Designing a minibinder for a KTSC domain

A tryptophan sits on one of the strands of this target, a KTSC domain-containing protein from Bacteroidota, in a site that mixes hydrophobic and charged side chains. The binder is a helical protein of 94 residues. Every structure and binding outcome here comes from computation, and none has been measured.

Target sequence: MKNKFIELSLGNHTISHGYDADNKEILEEIELPFSRKLVAVSRIKSVSEKYILLDYLDGRCVYWEYEESYKAVKKALKKK

Starting binder: SEDEKEEKEIIALLKSVRLKSDLIQRRLNEFIDSLKQALKEGDLERAVTIINNIDMLLPYIKSVDPAAAKKIEFVIKRAEEFLKRLIKRLEEQQ

The binder's third helix initially lies across the target's F5, L38, Y56 and W64, flanked by its second and fourth helices. Each round makes one or more swaps in the binder and compares the result with the working design, the best so far.

1. What happens with L44H/E45R? The pair is predicted to impair binding severely. Binder L44 only grazes the target's F5, but E45 rests against K2, N3, F5 and A40 and hydrogen-bonds to S42 and the N3 backbone. The variant cannot be placed reliably on the target. Arginine may be unwelcome near the target's positive side chains, though the histidine could share the blame. Both swaps are dropped.

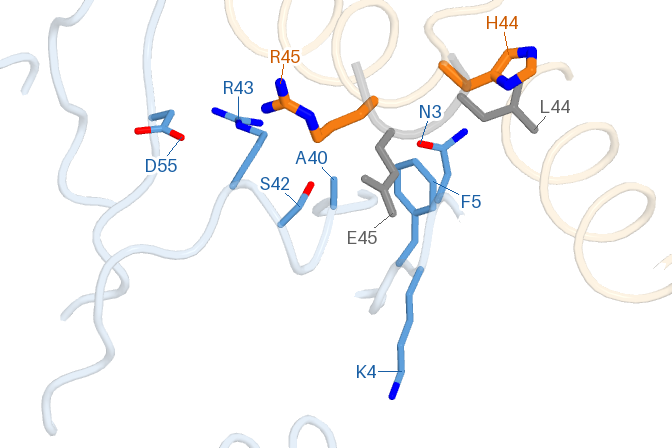
L44H/E45R near target N3, F5, A40 and S42, with old side chains in gray, new ones in orange and target residues in blue. Here and below, any dashes link polar atoms that lie close in one sampled model; the description keeps to bonds found in a majority of the models.

2. How does N52V fare? It is predicted to impair binding, so asparagine stays. Binder N52 hydrogen-bonds to the backbone of target L38 and leans on W64, whereas the valine variant has no dependable modelled position. A valine side chain cannot form that bond, which probably leaves a strand's backbone group without its partner.

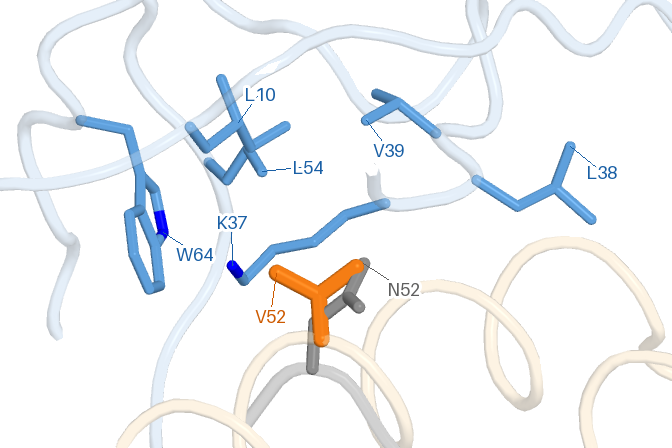
N52V beside target K37, L38, V39 and W64.

3. What does E80H do? This swap is predicted to improve binding and enters the working design. On the binder's fourth helix, E80 makes a salt bridge to target K37. Histidine instead hydrogen-bonds to E7 and fits against E7, R36, K37 and L38, while binder T49 and N53 gain contact with target L57. A ring that both covers surface and bonds to E7 seems worth more than the ion pair.

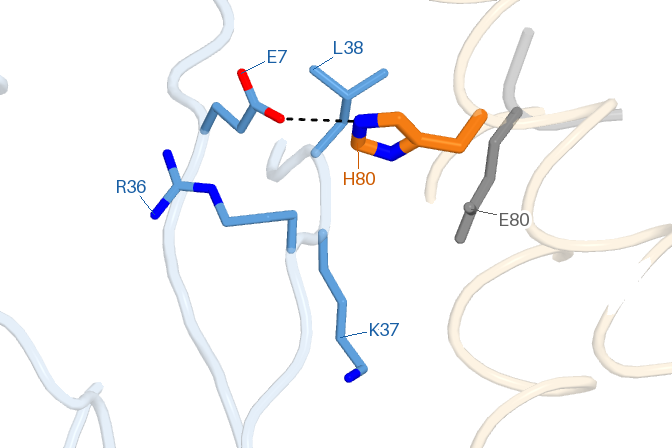
E80H among target E7, R36, K37 and L38.

4. What comes of N53D/D55W? Together they are predicted to improve binding greatly, and both are kept. Binder D55 gives up its salt bridge to target K37, and tryptophan spreads across L32, K37 and W64. Position 53 goes from lying against target Y56 and L57 to just brushing Y56. Burying the large ring is a plausible source of the gain, but this round cannot separate the swaps.

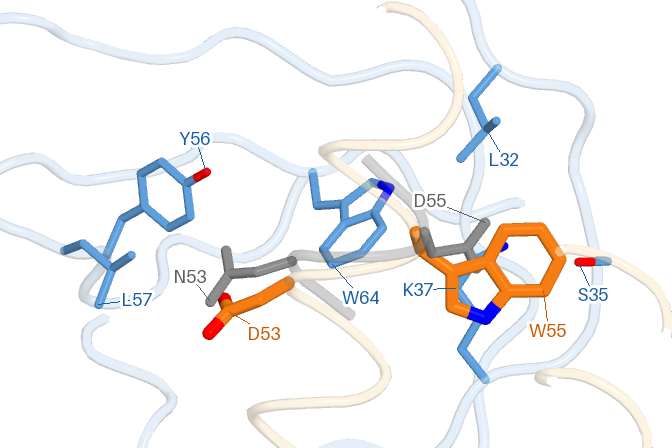
N53D/D55W with target L32, K37, Y56, L57 and W64.

5. Does L44D make a difference? Predicted binding is essentially unchanged, and leucine remains. Where binder L44 skims target F5, aspartate sits closer and forms a salt bridge with K4. That pair is probably exposed to water, where opposite charges gain little by meeting.

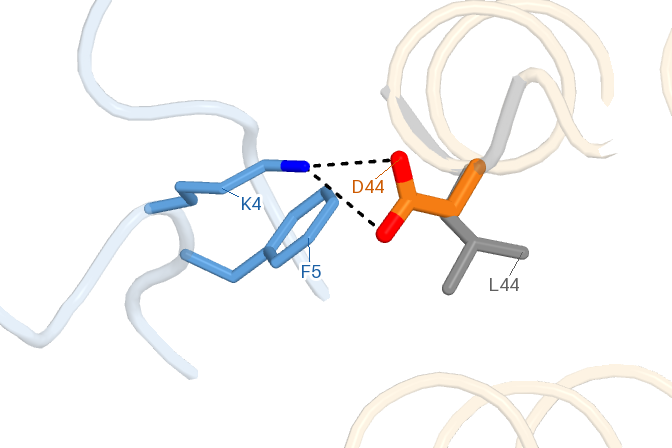
L44D next to target K4 and F5.

6. Where does E45A/H80L lead? The combination is predicted to impair binding and is set aside. Alanine at binder position 45 still reaches target F5 but loses A40 and the hydrogen bond to S42. Leucine at 80 retains K37 and L38 but loses R36 and all contact with E7. Either loss could account for the result.

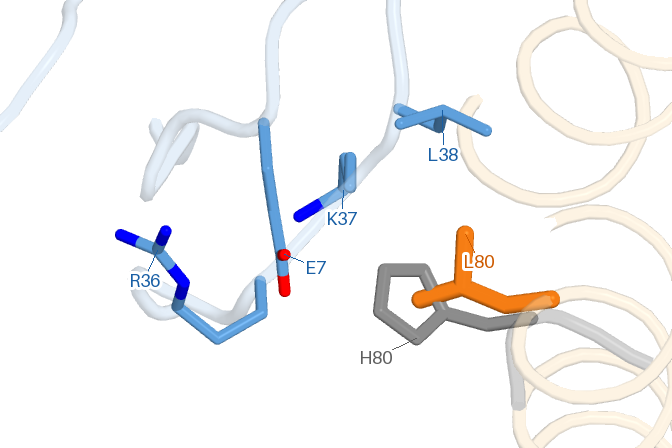
H80L with target E7, R36, K37 and L38.

7. What about F31W/K84N? These swaps are predicted to impair binding, so neither stays. Binder position 31, on the second helix, meets target L57 with either ring. At 84, asparagine keeps L38 but gives up lysine's salt bridge to E7. Contacts gained elsewhere, including a hydrogen bond from binder H80 to the target's R36 backbone, do not compensate, and the cost cannot be assigned to one swap.

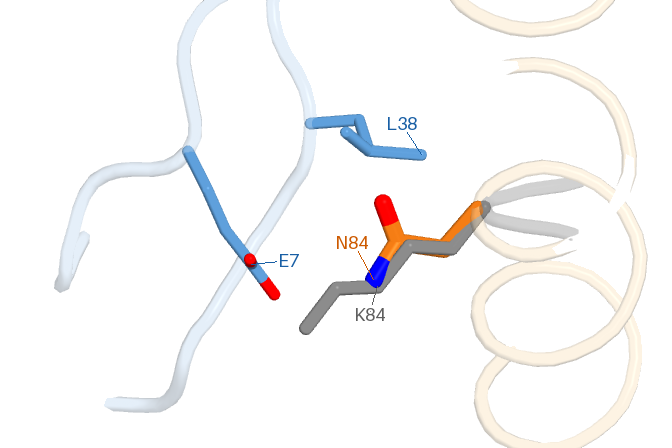
K84N near target E7 and L38.

8. How does W55F/H80R turn out? It is predicted to impair binding sharply and is discarded. The binder loses both the tryptophan spanning target L32, K37 and W64 and the histidine bonded to E7, and no trustworthy complex emerges. Phenylalanine may cover too little surface, or arginine may be repelled by the target's R36 and K37.

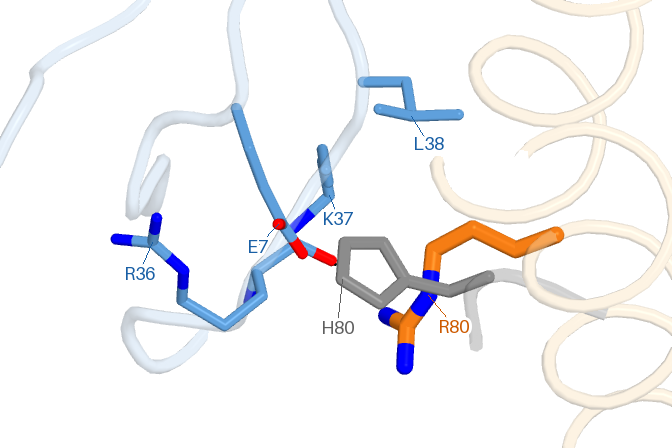
H80R beside target E7, R36, K37 and L38.

9. What is the effect of W55L? This single swap is predicted to impair binding heavily, and tryptophan is retained. Leucine touches the same target residues, L32, K37 and W64, but the interface shifts. Binder P59 loses L32, Y60 slips off I30 and H80 loses its bond to E7, while T49 and D53 form new polar links to target R43. The broad ring appears to seat the helix in a way that a smaller side chain cannot.

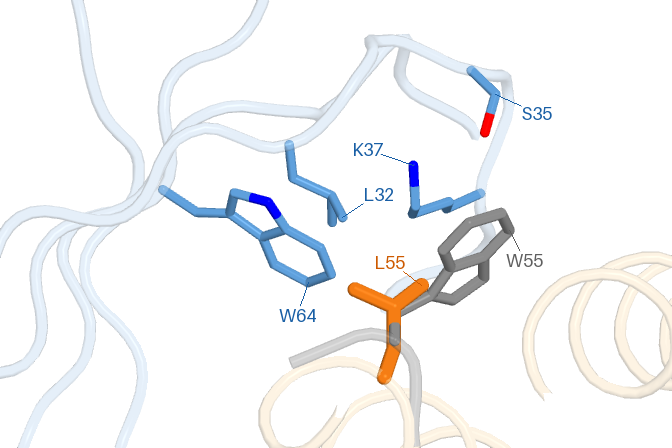
W55L against target L32, S35, K37 and W64.

10. Does E45I change anything? Predicted binding holds about level, so E45 stays. Isoleucine gives up the hydrogen bond to target S42, keeps F5 and A40, and adds R43. The binder evidently can do without a negative charge here, at least when the replacement covers the same surface.

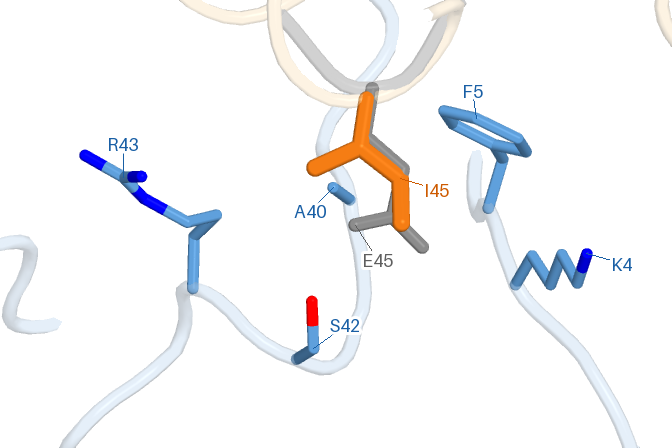
E45I with target F5, A40, S42 and R43.

11. What follows from L44G/V48L? A large impairment of binding is predicted, and neither swap is kept. Binder L44 has little contact to lose, but V48 nestles among target F5, L38 and V39. The variant finds no convincing placement. Leucine may crowd that spot, glycine may weaken the helix, or both.

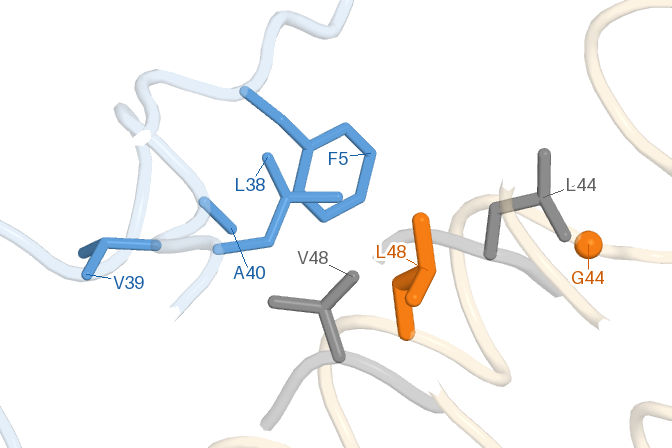
L44G/V48L near target F5, L38, V39 and A40.

12. How does the binder respond to Y60G? Binding is predicted to stay much the same, and the swap is not adopted. Binder Y60 hydrogen-bonds to target E28 and lies on I30, while glycine makes no lasting contact. These interactions at the rim of the site apparently contribute little.

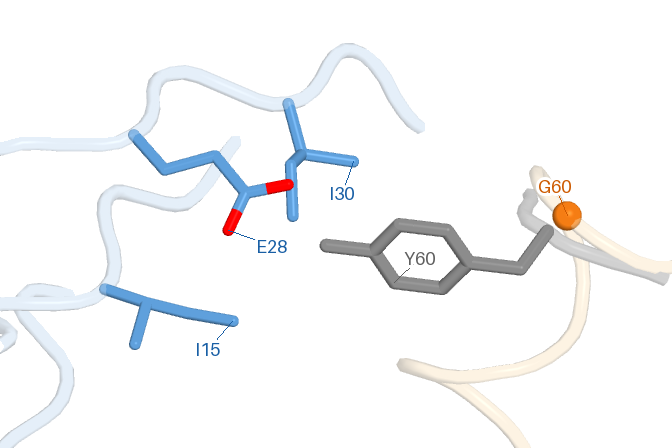
Y60G with target I15, E28 and I30.

13. What does T49N/M56L bring? The pair is predicted to improve binding and joins the working design. Binder position 49 stays against target R43, now hydrogen-bonding through backbone. Leucine at 56 occupies methionine's place among target H13, Y56, V62 and W64. Binder D53 gains a salt bridge to R43, and Y60 settles against I15 and E28, though P59 leaves L32. The less flexible leucine or the added ion pair may help, but neither swap is tested alone.

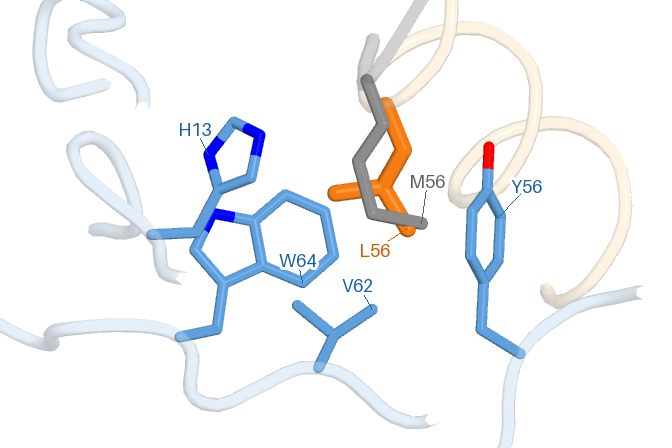
M56L among target H13, Y56, V62 and W64.

14. And R27G/L56I? No appreciable change in binding is predicted, so the working design stands. Glycine removes binder R27's contact with target L57 and its salt bridge to D58. Isoleucine at 56 keeps target Y56, V62 and W64 and trades H13 for I15. Unless the effects cancel, the salt bridge is dispensable and the pocket accepts either branched side chain.

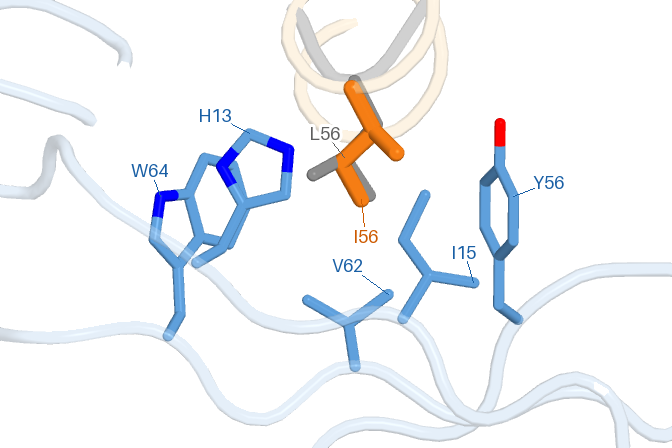
L56I with target H13, I15, Y56, V62 and W64.

15. What results from K77N/K84N? Predicted binding is about the same, and both lysines stay. Binder position 77 loses a faint touch on target S35. Asparagine at 84 replaces the salt bridge to E7 with a hydrogen bond and leaves L38, while binder H80 bonds to the target's R36 backbone. Since K84N is tolerated here, suspicion in round 7 shifts toward F31W, although the working design has changed in between.

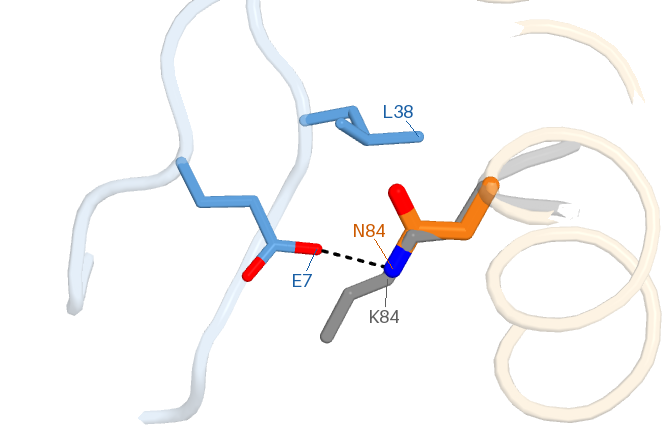
K84N beside target E7 and L38.

16. How does D53E/L56I compare? It is predicted to impair binding and is not carried forward. Glutamate at binder position 53 preserves contact with target Y56 and the salt bridge to R43, and adds L57. Isoleucine keeps leucine's partners and adds I15. Meanwhile binder R27 loses L57 and Y60 loses I15. The contacts offer no clear explanation, but round 14's tolerance of L56I suggests the longer acid may displace its neighbors.

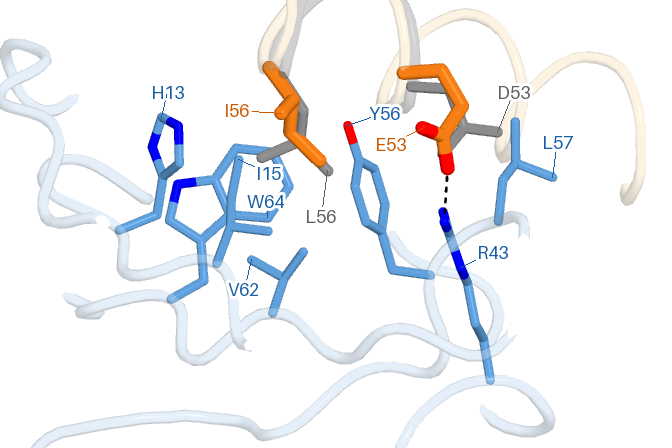
D53E/L56I with target H13, I15, R43, Y56, L57, V62 and W64.

17. What happens with R27M/L56A? These swaps are predicted to impair binding, and both are dropped. Methionine at binder position 27 loses the salt bridge to target D58 and scarcely reaches L57. Alanine at 56 keeps only target Y56, leaving H13, V62 and W64, and binder N52 also loses W64. Because even glycine is tolerated at 27 in round 14, the underfilled pocket is the likelier cause.

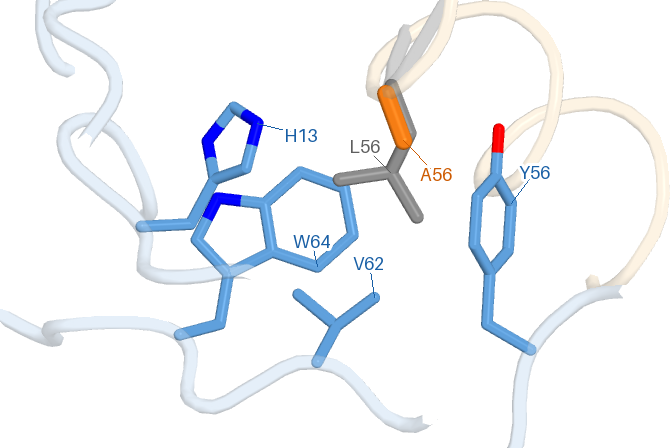
L56A facing target H13, Y56, V62 and W64.

The best design overall comes from round 13 and carries T49N/N53D/D55W/M56L/E80H. Its interface is modelled with confidence, and it is predicted to bind far better than the starting binder.

Final binder: SEDEKEEKEIIALLKSVRLKSDLIQRRLNEFIDSLKQALKEGDLERAVNIINDIWLLLPYIKSVDPAAAKKIEFVIKRAHEFLKRLIKRLEEQQ

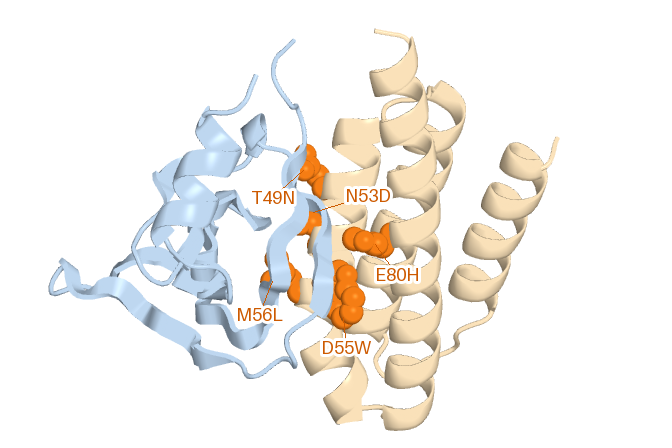
The final complex, with the target in pale blue, the binder in pale orange and side chains that differ from the start as orange spheres.

What does this target want from a binder? The predictions favor a helix that covers the surface around target W64. That means tryptophan at binder position 55, across L32, K37 and W64, and a medium-sized hydrophobic side chain such as leucine at 56. They also favor asparagine at 52 to bond with the target's L38 backbone, and histidine at 80 to meet E7. Valine at 48, facing target F5 and L38, and N49 and D53, facing R43, belong to the best design, though their separate contributions are untested.

Binder positions 27, 60, 77 and 84 look more forgiving, 44 accepts aspartate and 45 accepts isoleucine. An extra salt bridge at the rim does not by itself raise predicted affinity. The predictions argue most directly against leucine in place of W55 and valine in place of N52. On the weaker evidence of paired swaps, they also discourage alanine at 56, larger side chains at 31, 48 or 53, and arginine at 45 or 80, where the target already carries positive charge.